Biochemist: The target is an HTH arsR-type domain-containing protein, and the binder is a 93-residue minibinder.

Target sequence: MSFNEAFKAIADPTRRKILTLLRAGELTAGEIASHFAMQKPSVSHHLKILKQADLVQDRREGQHIYYSLNTTVFQDLLRWFYDFVEKGEGHDER

Starting design: DENDKVINISEMSDKDLKKIVKKIFKSKDFAKQKYSKKDKKRMEKLAVKLLYLMREEAKKDPELEGVTIATIKWIILVVVPVLLEIIKAQEAQ

The two are predicted to dock like this:
Amino acid sequence: MSFNEAFKAIADPTRRKILTLLRAGELTAGEIASHFAMQKPSVSHHLKILKQADLVQDRREGQHIYYSLNTTVFQDLLRWFYDFVEKGEGHDER
Amino acid sequence: DENDKVINISEMSDKDLKKIVKKIFKSKDFAKQKYSKKDKKRMEKLAVKLLYLMREEAKKDPELEGVTIATIKWIILVVVPVLLEIIKAQEAQ
């Protein structure tokens, strides 16, 4: 996974709004599209970019595809910050 | 509009990035989220580290050189809280 691609993906305000919506839980492309003045194919384009950047993941359930935040990216960020975040007590190294 | 202002993050010092983070954490938009003092302190540290990471990536890639204030605010208001939620979930295990 590349942080470079993630930073490029979040530079776009529409993709930031999609990620914000997904904080509350998974959504279909149609449900996401309902929050914007745009059609499903345009939303699908943004979702493809977000998937390529590993910021979202999808799963198929029946005839629907559900999109959610990809926790792997956030776990990778936490691993990069590991000692800093885990201690929390104002320690000064590592 | 202040949110459209672009900063050249690759050229900013640690002190400059810390100032940006503190300014956003004092903002009305952040206050609405009503985090505890302990959580706010943890989030400030995460936010600073994320900006350090963005600075290092911007040194490698001219496409990342300029960063809007809107993007930085979004990172602090959305990404950092997600990271905190994951940390708290891990601590509750």

How does this design sit on the target?

Structural biologist: The structures and binding effects are all computed rather than measured, so they may be mistaken. Binder helix 3 lies against the target's aromatic F3, F7, W80, F81 and F84, and the following loop meets target N4 and K8. Helix 4 runs from target I10 and R16 past R23 to F74 and L78. We compare each mutant with the template, the best design so far.

Biochemist: Binder V78 rests against target R23. Is predicted binding stronger or weaker with V78S?

Structural biologist: Much weaker. No reliable bound arrangement emerges. Serine is probably too small and polar to replace valine against the arginine's hydrocarbon stem.

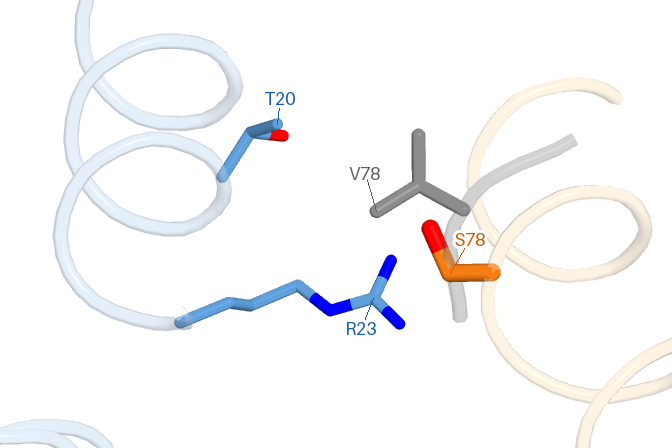
V78S beside target T20 and R23, with the old side chain gray, the new one orange and target residues blue. In every panel, a dashed line is a polar contact in that particular model; the description keeps to bonds found in a majority of the models.

Biochemist: Would you expect V78Q, at that same R23 contact, to loosen the binder's hold?

Structural biologist: Yes, the predicted hold loosens. Q78 hydrogen-bonds to R23, but the binder shifts and helix 3 trades several contacts. A polar bond seems a poor substitute for valine's compact packing.

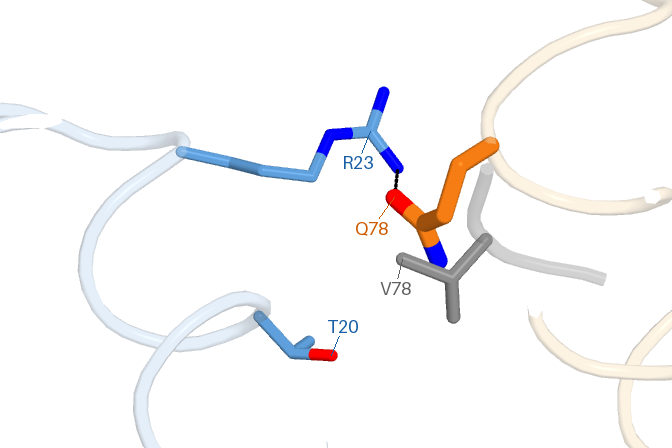
V78Q with target T20 and R23.

Biochemist: Binder L46 touches target F81. Does L46Y weaken the interaction?

Structural biologist: Yes, it is predicted to. Tyrosine keeps F81 and reaches target V85, but binder V79 loses target F74. The larger ring may disturb how the neighboring helix sits.

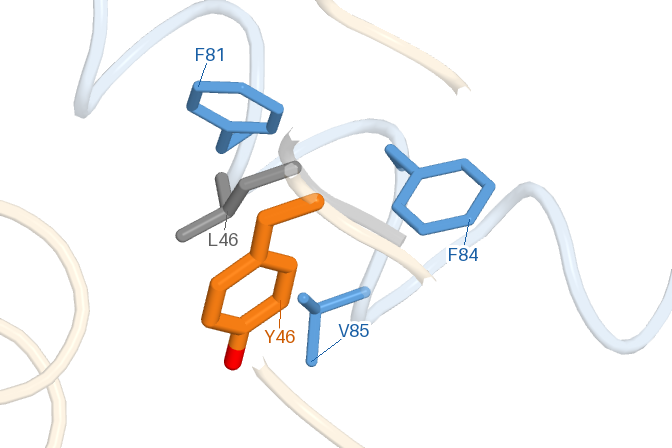
L46Y with target F81, F84 and V85.

Biochemist: In the binder's loop, L64 nestles against target N4, F7 and K8. Stronger or weaker with L64H?

Structural biologist: Far weaker in the prediction, with no dependable placement of the binder. Histidine's polar ring probably cannot reproduce leucine's greasy fit.

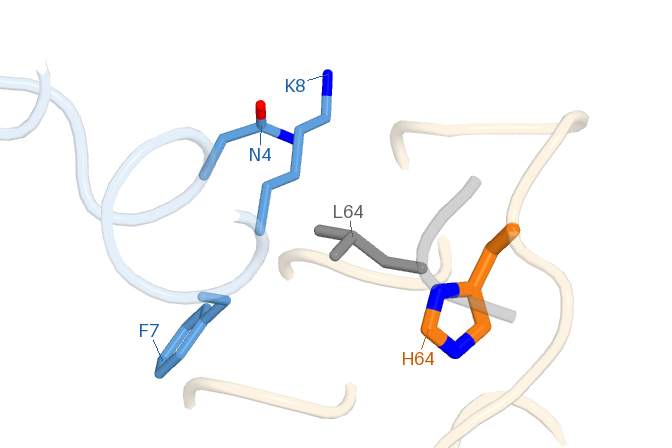
L64H laid onto the template's pose, with target N4, F7 and K8.

Biochemist: Binder L53 contacts target F3, F7 and W80. Should L53E loosen the hold?

Structural biologist: Yes, the modelled hold loosens greatly, and the binder's position becomes uncertain. In this template, a carboxylate may be hard to accommodate among those rings.

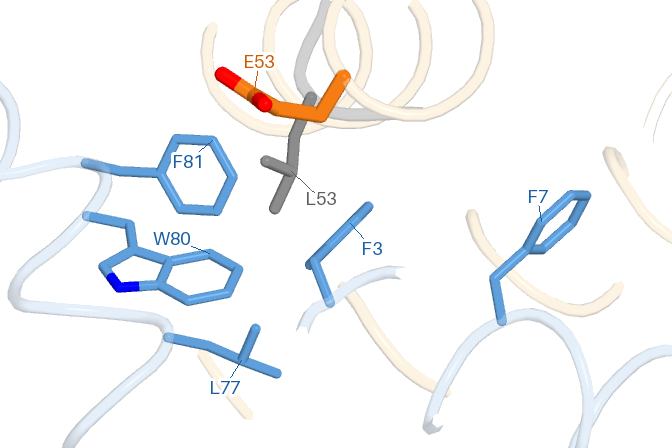
L53E with target F3, F7, L77, W80 and F81.

Biochemist: Binder M54 also leans on target F7. Does M54I weaken the interaction?

Structural biologist: Yes, the predicted loss is large, and no clear complex forms. Both residues are hydrophobic, so shape is the likely issue: isoleucine branches near the backbone and lacks methionine's flexible reach.

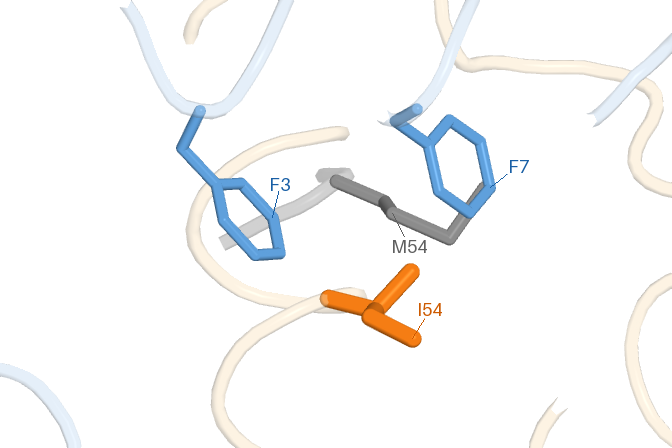
M54I with target F3 and F7.

Biochemist: L53I+T71W changes that leucine among the aromatics and binder T71, which touches target I10 and hydrogen-bonds to R16. Stronger or weaker?

Structural biologist: Much weaker, as computed, without a trustworthy pose. Tryptophan could crowd the interface or isoleucine could fit badly, but the pair doesn't separate them.

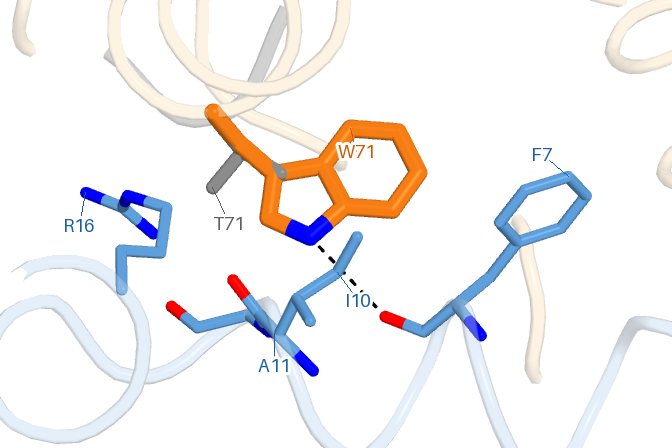
T71W with target F7, I10, A11 and R16.

Biochemist: Binder V82 lies against target R23 and F74. Would you expect V82I to loosen the hold?

Structural biologist: No, the predicted hold tightens greatly, and this becomes the template. I82 keeps the same partners, although binder K49 loses target F84. The extra carbon plausibly fills spare room while preserving valine's branching.

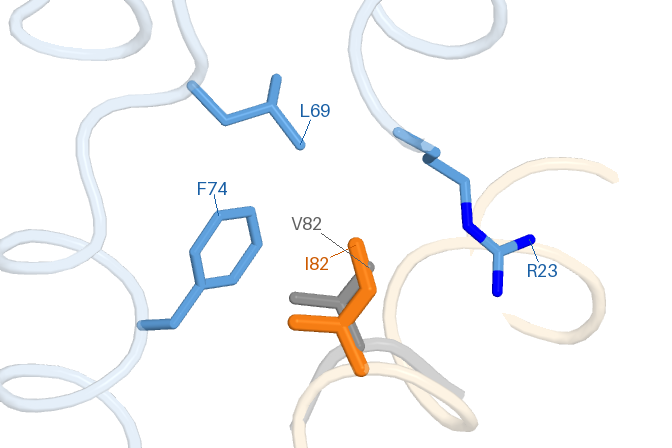
V82I with target R23, L69 and F74.

Biochemist: Binder I87 meets target L78. Does I87L weaken the interaction?

Structural biologist: No, the computed interaction tightens, so I87L joins V82I in the template. L87 still meets L78, and binder L50 gains target F7. Moving the branch outward may let the helices settle better.

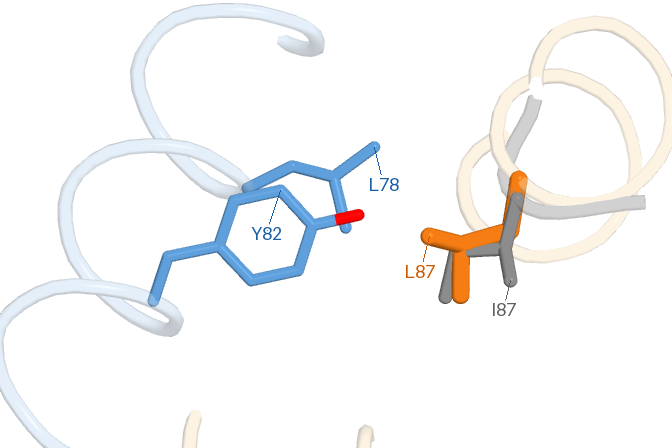
I87L with target L78 and Y82.

Biochemist: Binder L50 now touches target F7 and F81, while V79 touches target F74. Which word fits L50I+V79D, stronger or weaker?

Structural biologist: Weaker, by a wide predicted margin, with no convincing bound structure. I suspect the charge beside F74, though the altered branching at binder position 50 could contribute.

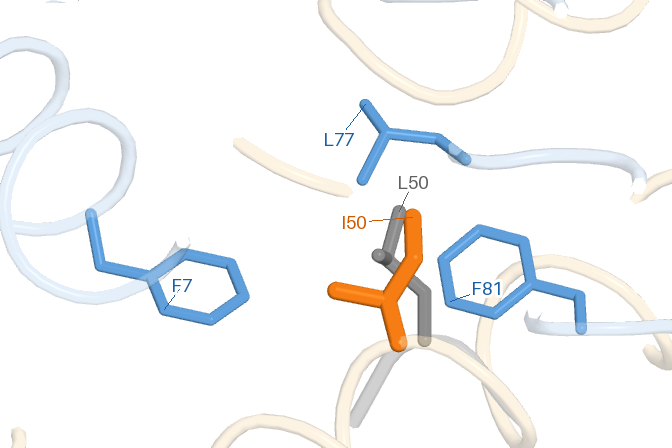
L50I with target F7, L77 and F81.

Biochemist: E65, in the binder's loop, has no consistent target contact. Would E65A loosen the hold?

Structural biologist: No, the expected hold is about the same, and the template keeps E65. Alanine makes no lasting contact either, which probably explains the indifference.

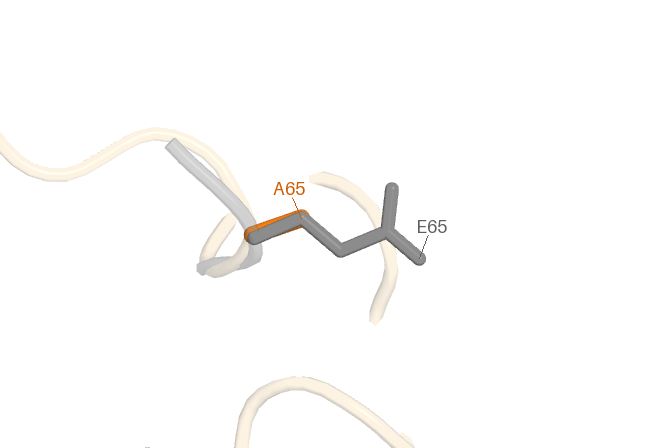
E65A, with no target residue near enough to draw.

Biochemist: Binder T71 meets target I10 and R16, and binder L83 covers target F74, L77 and L78. Does T71D+L83I weaken the interaction?

Structural biologist: Yes, severely in the prediction. D71 forms a salt bridge with R16, and I83 adds target F81. However, binder W74 loses target I10, L19 and its hydrogen bond to the R16 backbone. Unseating that tryptophan may outweigh the gains, though neither change can be blamed alone.

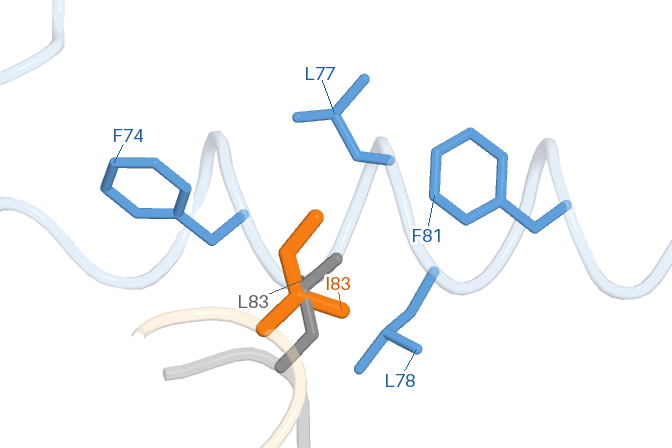
L83I with target F74, L77, L78 and F81.

Biochemist: V79R+L83K replaces binder residues that both touch the patch around target F74. Stronger or weaker?

Structural biologist: Predicted binding is far weaker, and the binder finds no definite seat. Burying positive charges against that oily patch is probably costly.

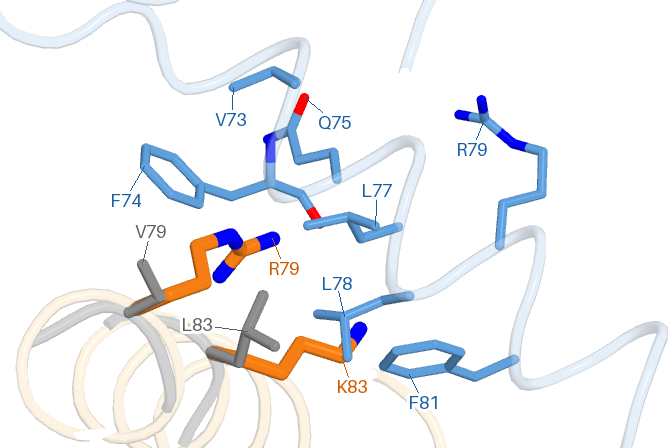
V79R+L83K laid onto the template's pose, with target residues including F74, L77, L78 and F81.

Biochemist: Back to binder L64, against target N4, F7 and K8. Would you expect L64Q to loosen the hold?

Structural biologist: Yes, the modelled hold loosens sharply. Q64 has no stable contact, binder D61 loses its hydrogen bond to N4, and binder E63 loses its packing and salt bridge with K8. Leucine seems to anchor the loop for its polar neighbors.

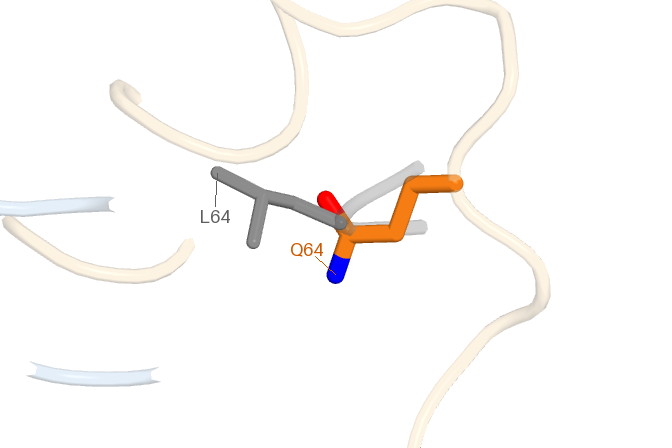
L64Q with the template laid onto the new pose and no target residue near enough to draw.

Biochemist: L64S+T71Y changes that leucine along with the threonine at target I10 and R16. Does it weaken the interaction?

Structural biologist: Yes, the computed interaction is far weaker. Y71 touches target I10, A11 and R16 and hydrogen-bonds to the F7 backbone. But S64 disengages, and the same loop contacts disappear as with L64Q. That suggests a lost anchor again, leaving tyrosine's own effect unknown.

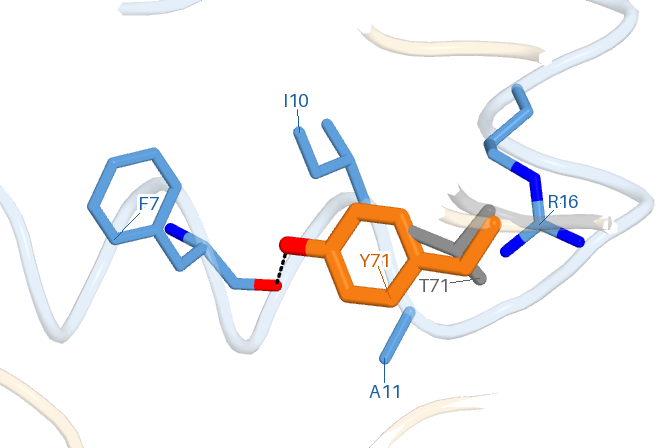
T71Y with target F7, I10, A11 and R16.

Biochemist: Binder K49 now touches target F81 and V85, and L53 still meets target F3, F7 and W80. Stronger or weaker with K49G+L53E?

Structural biologist: Stronger, in the prediction, and both changes enter the template. G49 only grazes target F81 and F84, while E53 keeps F3 and F7. Binder R42 gains target V85 and a salt bridge to E86, and binder K45 gains F84. Binder L50, V79 and L83 lose target F7, F74 and L78, respectively.

Removing the lysine side chain may let helix 3 resettle and accommodate the glutamate that fares so badly alone. But this template also carries V82I+I87L, so glycine's part isn't isolated.

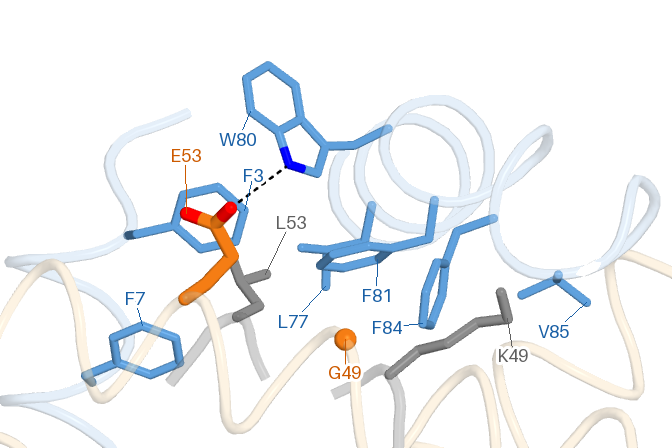
K49G+L53E with target residues including F3, F7, W80, F81 and F84.

Biochemist: Binder A70 just brushes target R16. Would A70Y loosen the hold?

Structural biologist: Yes, it is predicted to loosen. Tyrosine also makes only glancing contact with R16, so the contacts don't explain the loss.

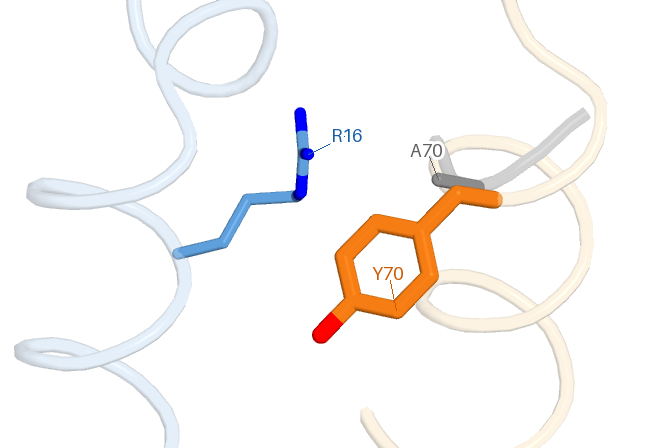
A70Y with target R16.

Biochemist: Binder E57 now lies against target F3, N4 and F7, and L87 against target L78 and Y82. Does E57R+L87F weaken the interaction?

Structural biologist: Yes, predicted binding falls steeply. Both keep their partners, and R57 hydrogen-bonds to N4, but binder D61 loses its own bond to N4 and binder V48 loses target F84. Competition for N4 or phenylalanine's bulk could be responsible.

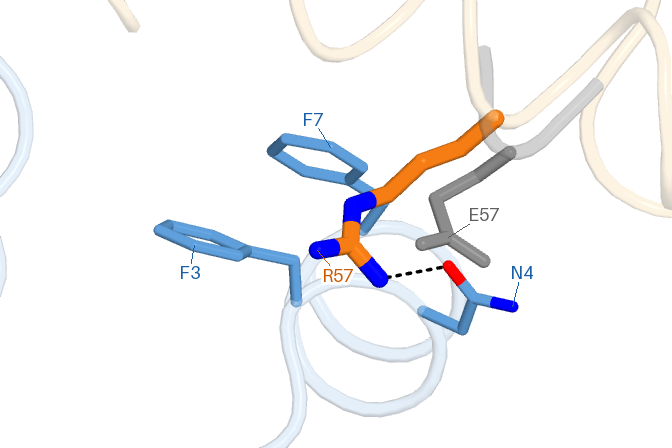
E57R with target F3, N4 and F7.

Biochemist: Which design comes out best overall?

Structural biologist: The one carrying K49G+L53E+V82I+I87L. It is predicted to bind far better than the start, and its interface is modelled with confidence.

Its sequence: DENDKVINISEMSDKDLKKIVKKIFKSKDFAKQKYSKKDKKRMEKLAVGLLYEMREEAKKDPELEGVTIATIKWIILVVVPILLEILKAQEAQ

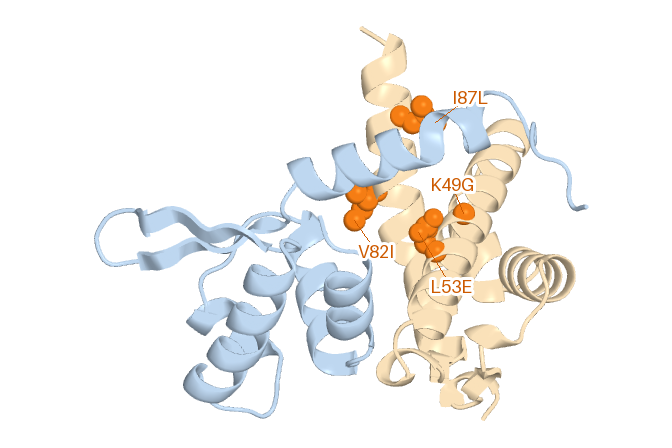
The whole final complex, with the target pale blue, the binder pale orange and side chains that differ from the start as orange spheres.

Biochemist: So what does this target want from a binder?

Structural biologist: The predictions favor closely fitted hydrophobic side chains along binder helix 4: V78 against target R23, I82 against R23 and F74, L83 and I86 around F74, and L87 against L78 and Y82. Nearby, binder W74 lies across target I10, R16 and L19, and T71 hydrogen-bonds to R16, though neither is changed alone.

Around target F7, they favor the binder's flexible M54 and nonpolar L64, which appears to hold D61 and E63 against target N4 and K8. Helix 3 covers target F81, F84 and V85, with leucine preferred over tyrosine at binder position 46. Glutamate at 53 is favored only in the design that also has G49, I82 and L87.

They argue against polar replacements at binder positions 64 and 78, isoleucine at 54, tyrosine at 70 and, on evidence from paired changes, charges at 79 and 83. A new hydrogen bond or salt bridge seems a poor trade when existing packing is lost.